The target was a DUF982 domain-containing protein from Aminobacter sp. SR38, a member of a family named for its unknown function. The part of its surface considered here is helical and poses a mixed chemical problem: proline, aromatic and leucine side chains offer a greasy patch, while an asparagine and two acidic residues lie close by. A binder must cover the first group without leaving its own polar groups stranded, and must meet the second without a clash of charge. The binder was a nanobody, numbered sequentially along the chain shown. Structures and binding outcomes alike were computed from predicted models, not measured, so whether any of these designs really binds is unknown.

Target sequence: MDFAPPVLLKGPGFDLREIRSVADATAWLQEWPVNARSPFWYLASNALQGAVDGTMSTADAREAFEAFCKSSGLLLV
Starting nanobody sequence: EVQLVESGGGVVQPGGSLRLSCVASRIGYRLGDVAWYRQTPGNQRDWLATILRSGITSYADSVKGRFTVSRDNAKNTVYLQMNSLRPEDTALYYCRDYNSGYWGQGTLVTVSS

Modelled complex:
């Protein structure tokens, strides 16, 4: 389940990060600090799981993940 | 200034249902991504559900399967359908619009036998 084009994020230390798939996005969320998990974190996590389960499209899961990234100030254009 | 207005609260017996609404007071203002919260006296607001402008939703575990958030973009309205209500659901319910950052004044839901 690939994102085309990749989602582009600010990494630690201002590195560019590319999130290329549902699996990549899921791994990114799993490393997010538990005490900083906002409603958007849960929205993205649930949508990505829905894509894995076949209950949500990859495009919708990407949109939900991008909403989380935008809410956290991480999203590049 | 944009104000959000919640409505649909009231008194209901356990097992009952209510439908809350969230609208913007300013004509022409479009709600963005919206979340529902609730608050009991002396406690912080608890997140319940989020709905993106696109319609994608997420729920807190405490309400999953009982509450459904939805929206009608033509009416610029977000709803919270609450089913199988319990006494512990008694609270002041707020919507928050993340486009503006504003909260509503809240609508009271009381669940009592």
């Amino acid at each position: 389940m690939d994102f085309a084009p990749p989602v582009l994020l600010k990494g630690p230390g201002f590195d560019l990060r590319e999130i290329r798939s549902v699996a990549d996005a899921t791994a990114w969320l799993q490393e997010w600090p538990v005490n900083a998990r906002s409603p958007f974190w849960y929205l993205a996590s649930n949508a990505l799981q829905g894509a894995v389960d076949g209950t949500m499209s990859t495009a919708d899961a990407r949109e939900a993940f991008e909403a989380f990234c935008k809410s956290s100030g991480l999203l590049l254009v | 200034e944009v104000q959000l207005v919640e409505s649909g609260g009231g008194v209901v017996q356990p097992g009952g249902s209510l439908r809350l609404s969230c609208v913007a007071s300013r004509i022409g203002y479009r709600l963005g991504d919206v979340a529902w919260y609730r608050q009991t006296p002396g406690n912080q607001r608890d997140w319940l559900a989020t709905i993106l402008r696109s319609g994608i939703t997420s729920y807190a575990d405490s309400v999953k399967g009982r509450f459904t958030v939805s929206r009608d973009n033509a009416k610029n309205t977000v709803y919270l359908q609450m089913n199988s209500l319990r006494p512990e659901d008694t609270a002041l319910y707020y919507c928050r619009d993340y486009n503006s950052g504003y909260w509503g004044q809240g609508t009271l839901v009381t669940v009592s036998s």

On the target, the site comprises Pro39, Phe40, Tyr42, Leu43, Asn46, Asp60, Glu63, Ala64 and Ala67. Each variant below was built from the template, meaning the best-ranked design at that point; the starting nanobody was the first template.

With isoleucine 56 to asparagine, the binder was predicted to hold the target less firmly, by a plain margin, and the template stayed as it was. Residue 56 lies in CDR2. The swap exchanged an aliphatic side chain for a polar amide, but neither the template nor the variant had a reliably predicted pose, so contacts cannot explain the loss.

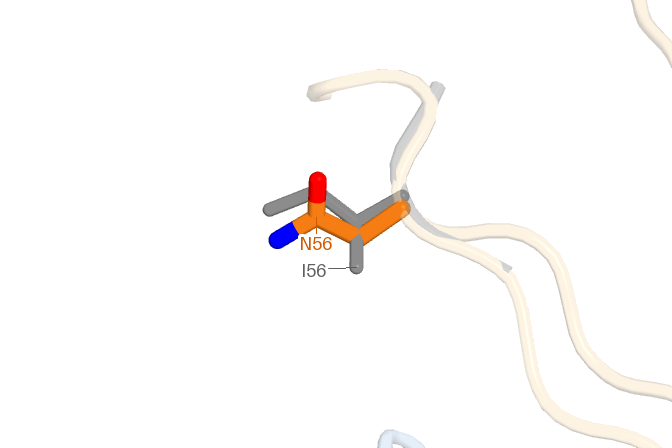
Isoleucine 56 to asparagine, with the old side chain in gray and the new one in orange, the old binder being laid onto the new pose; no target residue is close enough to be drawn. Only one of the repeated predictions is pictured each time, with dashes for its possible hydrogen bonds; only those that persist from model to model count as bonds in the text.

The next variant paired leucine 52 to glutamate, in CDR2, with tyrosine 98 to arginine, in CDR3. Effect on predicted affinity: detrimental, plainly so, and the pair was not carried forward. One swap introduced a negative charge and the other a positive one. The pose was again uncertain on both sides of the comparison, and the result does not show which swap did the harm.

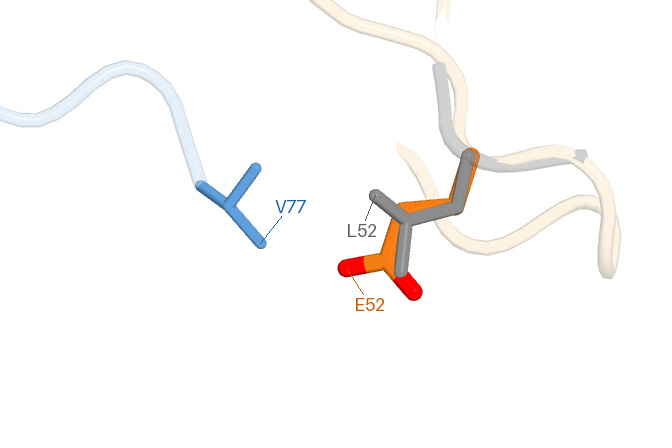
Leucine 52 to glutamate near Val77 of the target, with the old binder laid onto the new pose.

Serine 54 to histidine, also in CDR2, was likely a setback: the model ranked the variant plainly below the template, which was kept. The swap replaced a small hydroxyl side chain with a larger aromatic ring. With no dependable pose before or after, the contacts leave the cause open.

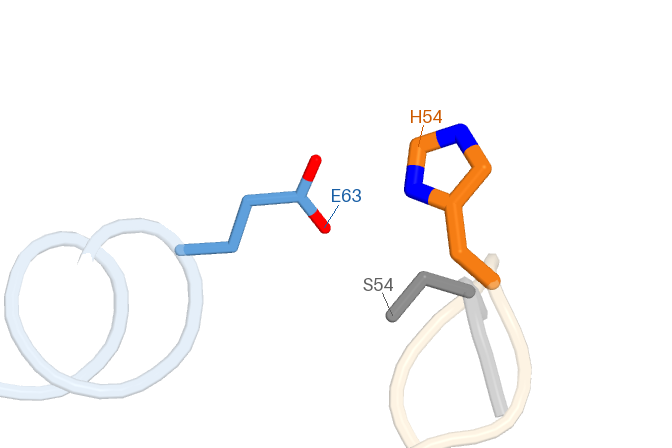
Serine 54 to histidine near Glu63 of the target.

Here threonine 57 to tyrosine, in CDR2, was examined. Predicted binding to the target was plainly enhanced by it, and the variant became the template. The pose was now predicted with confidence, yet Tyr57 itself made only a slight contact with the target's Leu43. An aromatic ring suits a leucine, but so light a touch does not account for the whole gain.

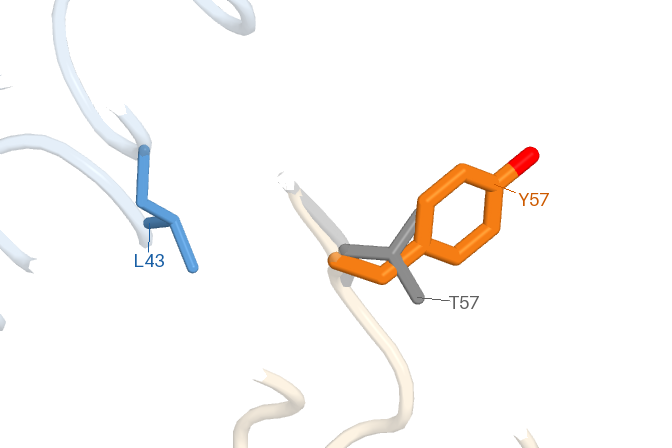
Threonine 57 to tyrosine beside Leu43 of the target.

Introducing serine 58 to lysine into the binder lowered its predicted affinity for the target by a large margin, and the swap was dropped. In the template, CDR2 residue Ser58 sat against the target's Leu43 and hydrogen-bonded to its Asn46. With lysine the confident pose was lost. A likely reason is that a long, charged chain was poorly suited to a place beside leucine.

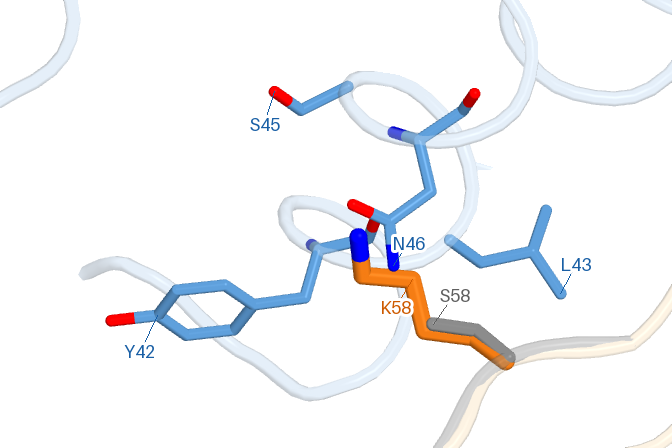
Serine 58 to lysine, with the variant laid onto the earlier design's pose, near Tyr42, Leu43, Ser45 and Asn46 of the target.

Tyrosine 98 to arginine, this time alone, was predicted to render the binder far less potent at binding the target than the running best, so the template kept its tyrosine. Tyr98, in CDR3, had rested on the target's Phe40, one aromatic ring against another. No confident pose remained with arginine, perhaps because its charge was a poor substitute for an aromatic surface there.

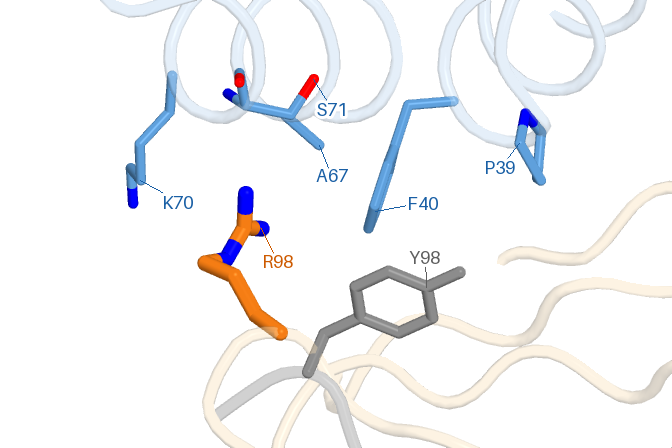
Tyrosine 98 to arginine near Pro39, Phe40, Ala67, Lys70 and Ser71 of the target.

With threonine 50 to valine, the binder was predicted to hold the target much more firmly, and the variant became the template. Thr50, in CDR2, had lain against the target's Leu43 alone; Val50 met Pro39 and Phe40 as well. The two side chains are similar in size, so the gain probably came from replacing a hydroxyl with a nonpolar methyl group in greasy surroundings.

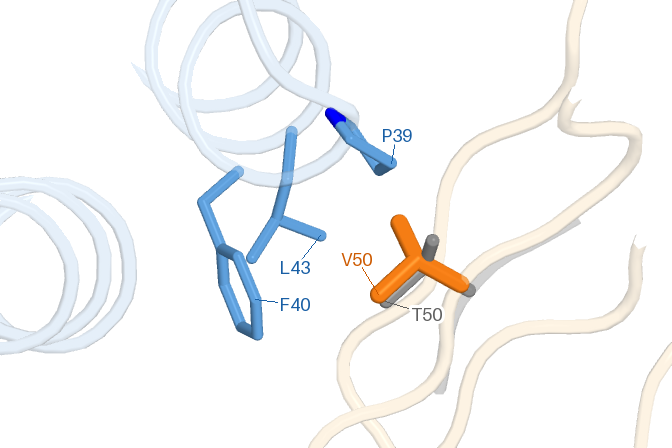
Threonine 50 to valine near Pro39, Phe40 and Leu43 of the target.

Effect on predicted affinity, glycine 101 to asparagine: none expected beyond a negligible difference, and the template was retained. This CDR3 position had no lasting contact with the target in either design. That agrees with the flat result, since the new amide had no target partner to gain or lose.

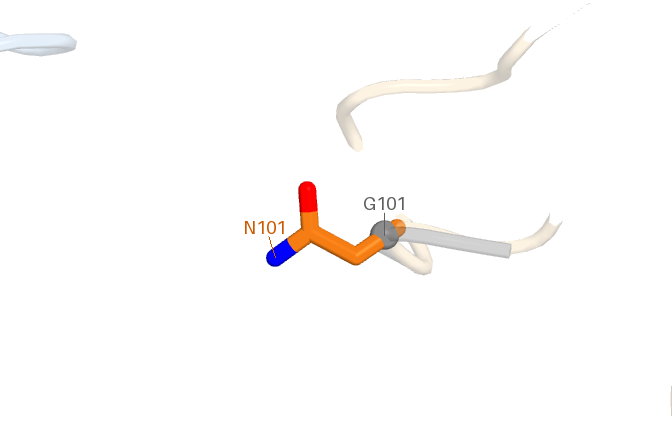
Glycine 101 to asparagine, where no target residue is close enough to be drawn.

Leucine 52 to valine was likely a setback, with a plain drop in predicted binding, and the template kept its leucine. Leu52 had been well placed in CDR2 against the target's Phe40, Leu43 and Ala67. Val52 still reached all three, and Glu63 too, but only lightly. The shorter side chain probably filled the space less well.

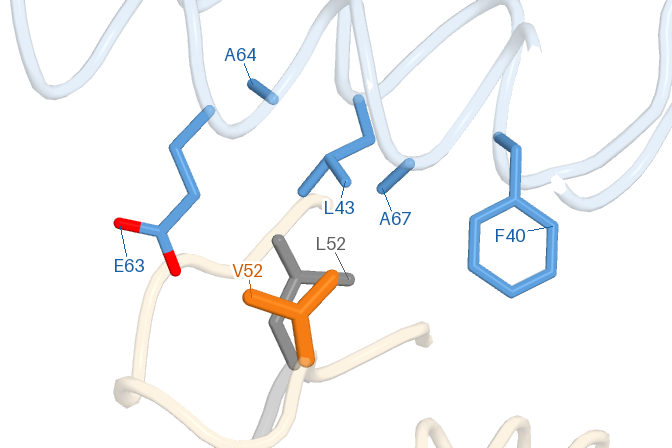
Leucine 52 to valine near Phe40, Leu43, Glu63, Ala64 and Ala67 of the target.

Here isoleucine 56 to asparagine was examined together with tyrosine 98 to phenylalanine. Predicted binding to the target was greatly diminished by the pair, which was not kept. Ile56 had touched the target's Leu43, Asp60 and Glu63; Asn56 instead hydrogen-bonded to the backbone of Asp60. Phe98 kept the contact with Phe40, and the binder's unchanged Leu52 gained one with Glu63. The lost aliphatic contact at 56 may have cost more than the new hydrogen bond returned, but the two swaps were not separated.

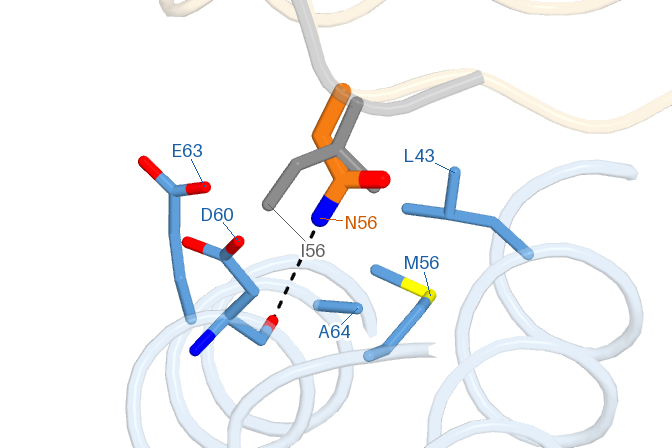
Isoleucine 56 to asparagine near Leu43, Met56, Asp60, Glu63 and Ala64 of the target.

Introducing isoleucine 56 to tyrosine into the binder lowered its predicted affinity for the target by a large margin, leaving the template unchanged. Where Ile56 had lain against the target's Leu43, Asp60 and Glu63, Tyr56 kept only a faint contact with Leu43. The larger, more rigid ring apparently did not fit the space that isoleucine had filled.

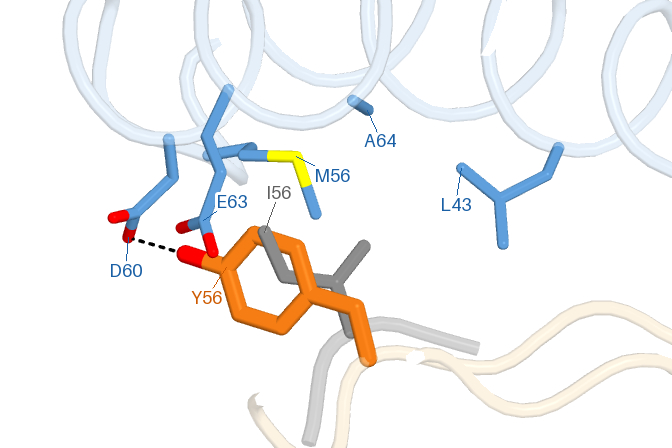
Isoleucine 56 to tyrosine near Leu43, Met56, Asp60, Glu63 and Ala64 of the target.

Serine 54 to aspartate and serine 58 to asparagine, both in CDR2, were predicted to render the binder, relative to the running best, far less potent at binding the target. Neither was carried forward. Ser54 had hydrogen-bonded to the target's Glu63, while Ser58 had touched Leu43 and hydrogen-bonded to Asn46. The confident pose disappeared with the pair. An aspartate facing Glu63 would bring like charges together, a plausible part of the loss, though the share of each swap is unknown.

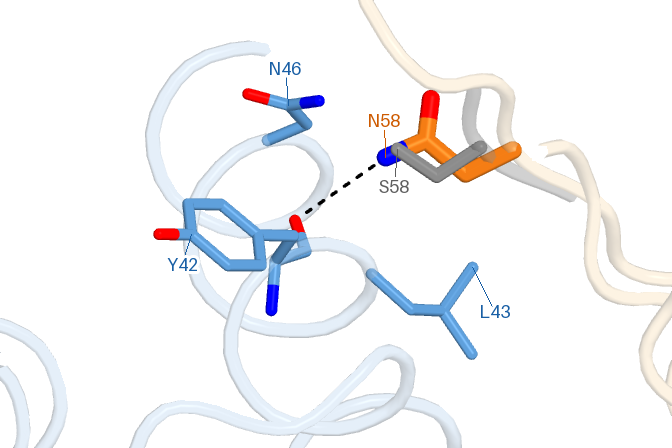
Serine 58 to asparagine near Tyr42, Leu43 and Asn46 of the target.

With serine 58 to phenylalanine and tyrosine 59 to asparagine, the binder was predicted to hold the target plainly more firmly, and both swaps entered the template. Phe58 lay against the target's Tyr42, Leu43 and Asn46, giving up the hydrogen bond that Ser58 had made to Asn46. Residue 59 had no steady target contact before or after. The wider aromatic surface at 58 is the likelier source of the gain, but this pair alone cannot prove it.

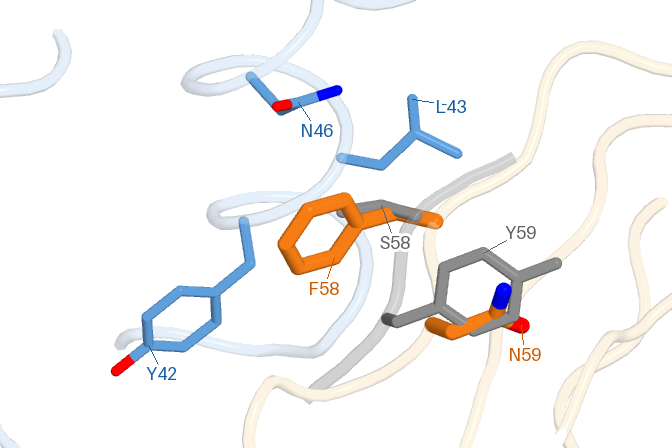
Serine 58 to phenylalanine and tyrosine 59 to asparagine near Tyr42, Leu43 and Asn46 of the target.

Effect on predicted affinity, aspartate 33 to threonine with isoleucine 56 to lysine: detrimental, and strongly so; the template stood. Asp33, in CDR1, had touched the target's Phe40, and Ile56 had covered Leu43, Asp60 and Glu63. A lysine might have been expected to pair with the two acids, but no confident pose survived. Its charge may have been costly beside Leu43, though the threonine could also have contributed.

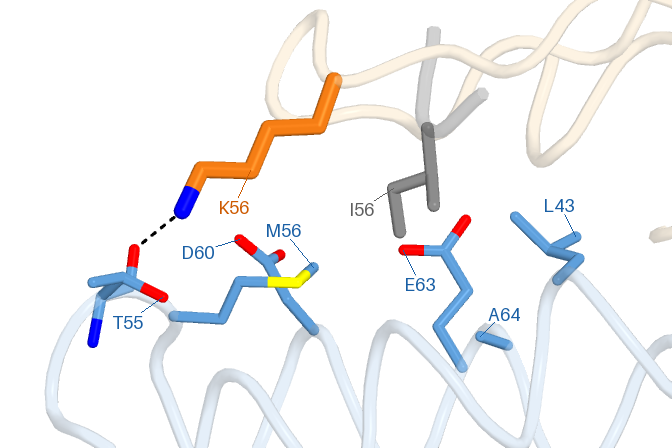
Isoleucine 56 to lysine near Leu43, Thr55, Met56, Asp60, Glu63 and Ala64 of the target.

Valine 50 to tyrosine was likely a severe setback in predicted binding, and valine stayed in the template. Val50 had been in contact with the target's Pro39, Phe40 and Leu43. With tyrosine the model no longer gave a confident pose. Although a ring can suit such neighbors, this one was probably too bulky for the space valine had occupied.

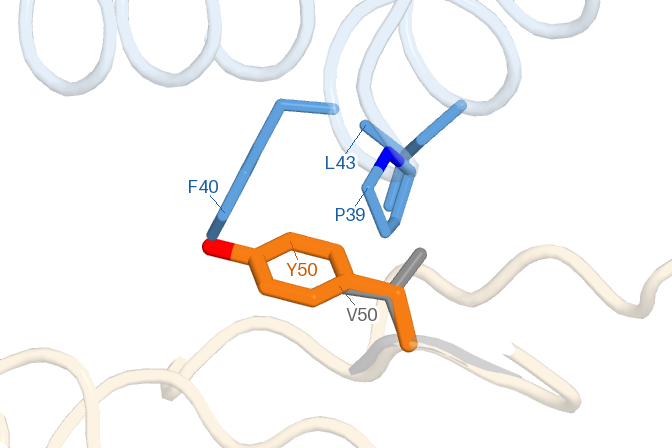
Valine 50 to tyrosine, with the variant laid onto the earlier design's pose, near Pro39, Phe40 and Leu43 of the target.

Here leucine 52 to lysine was examined together with phenylalanine 58 to isoleucine. Predicted binding to the target was greatly diminished by them, and the template was not altered. Leu52 had touched the target's Phe40, Leu43 and Ala67, and Phe58 had covered Tyr42, Leu43 and Asn46; neither replacement had a confident pose. Lysine's charge was a poor match for the nonpolar surface under Leu52, but the cost of each swap cannot be told apart.

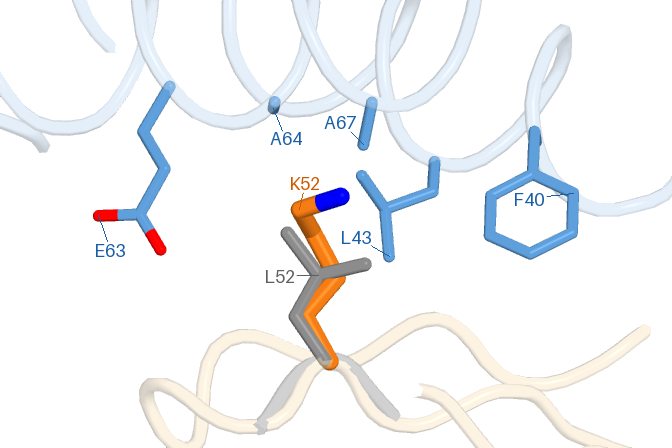
Leucine 52 to lysine, with the variant laid onto the earlier design's pose, near Phe40, Leu43, Glu63, Ala64 and Ala67 of the target.

Introducing phenylalanine 58 to glycine into the binder plainly lowered its predicted affinity for the target, so the template kept phenylalanine. The contacts with the target's Tyr42 and Asn46 went, and only a light one with Leu43 remained. Glycine has no side chain with which to replace the lost aromatic surface, which probably explains the drop.

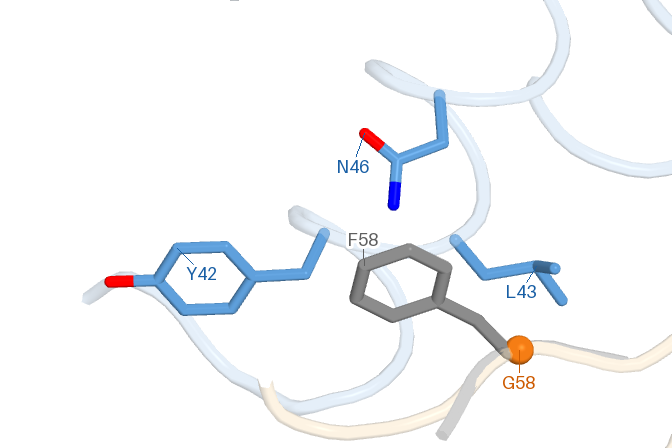
Phenylalanine 58 to glycine near Tyr42, Leu43 and Asn46 of the target.

Tyrosine 57 to phenylalanine was predicted to render the binder, relative to the running best, about equally potent at binding the target, and the template was left alone. Both side chains met the target's Leu43 only lightly. The swap removed a hydroxyl and kept the ring, which suggests that the hydroxyl mattered little.

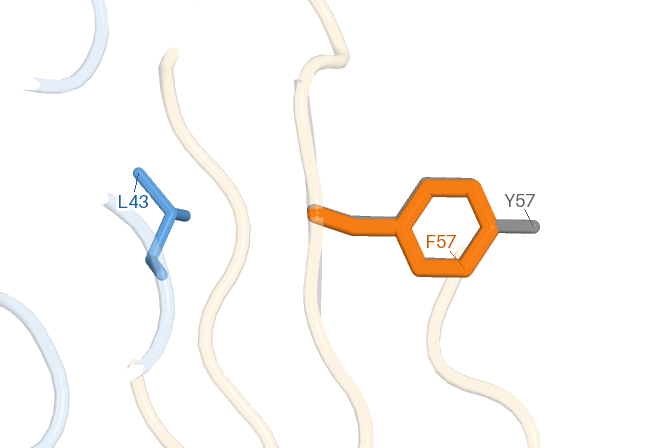
Tyrosine 57 to phenylalanine beside Leu43 of the target.

With aspartate 33 to serine, the binder was predicted to hold the target about as firmly, and the template kept its aspartate. Both residues touched the target's Phe40 from CDR1. The unchanged contact suggests that the negative charge was not essential there.

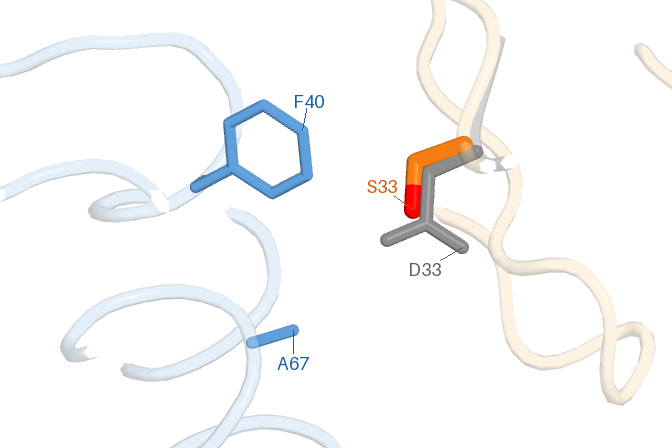
Aspartate 33 to serine near Phe40 and Ala67 of the target.

The best design overall was therefore the template that carried valine 50, tyrosine 57, phenylalanine 58 and asparagine 59. It was predicted to bind far better than the starting nanobody, with a confident pose.

Final nanobody sequence: EVQLVESGGGVVQPGGSLRLSCVASRIGYRLGDVAWYRQTPGNQRDWLAVILRSGIYFNADSVKGRFTVSRDNAKNTVYLQMNSLRPEDTALYYCRDYNSGYWGQGTLVTVSS

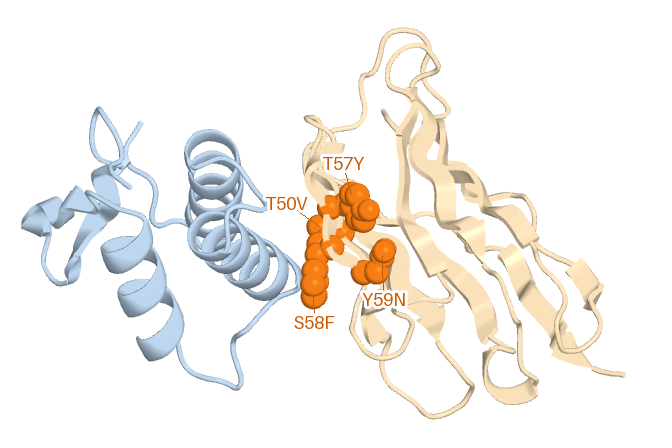
The whole final complex, with the target in pale blue, the binder in pale orange and the side chains that differ from the start as orange spheres.

For this target, the predictions favor a nonpolar CDR2 core. Position 50 calls for a compact aliphatic residue: valine outranked threonine, and tyrosine fared badly. Position 52 favors leucine over the shorter valine, and both paired variants that put a charge there lost ground. At 56, isoleucine serves Leu43 and the edge formed by Asp60 and Glu63; tyrosine was much worse, as were the pairs containing asparagine or lysine. Position 58 favors phenylalanine against Tyr42, Leu43 and Asn46. Glycine there was worse, and lysine was poor in place of the earlier serine.

Around that core, Tyr98 offers an aromatic ring to Phe40, and arginine is best avoided; phenylalanine kept the contact but was never tried alone. The binder's Trp47, never varied, covers Pro39 and Tyr42. Ser54 is worth keeping for its hydrogen bond to Glu63, since histidine ranked lower and aspartate failed as part of a pair. Position 57 accepts tyrosine or phenylalanine, position 33 aspartate or serine, and position 101 glycine or asparagine. Above all, the predictions advise against placing charge on the greasy patch or bulk where a small aliphatic side chain already fits.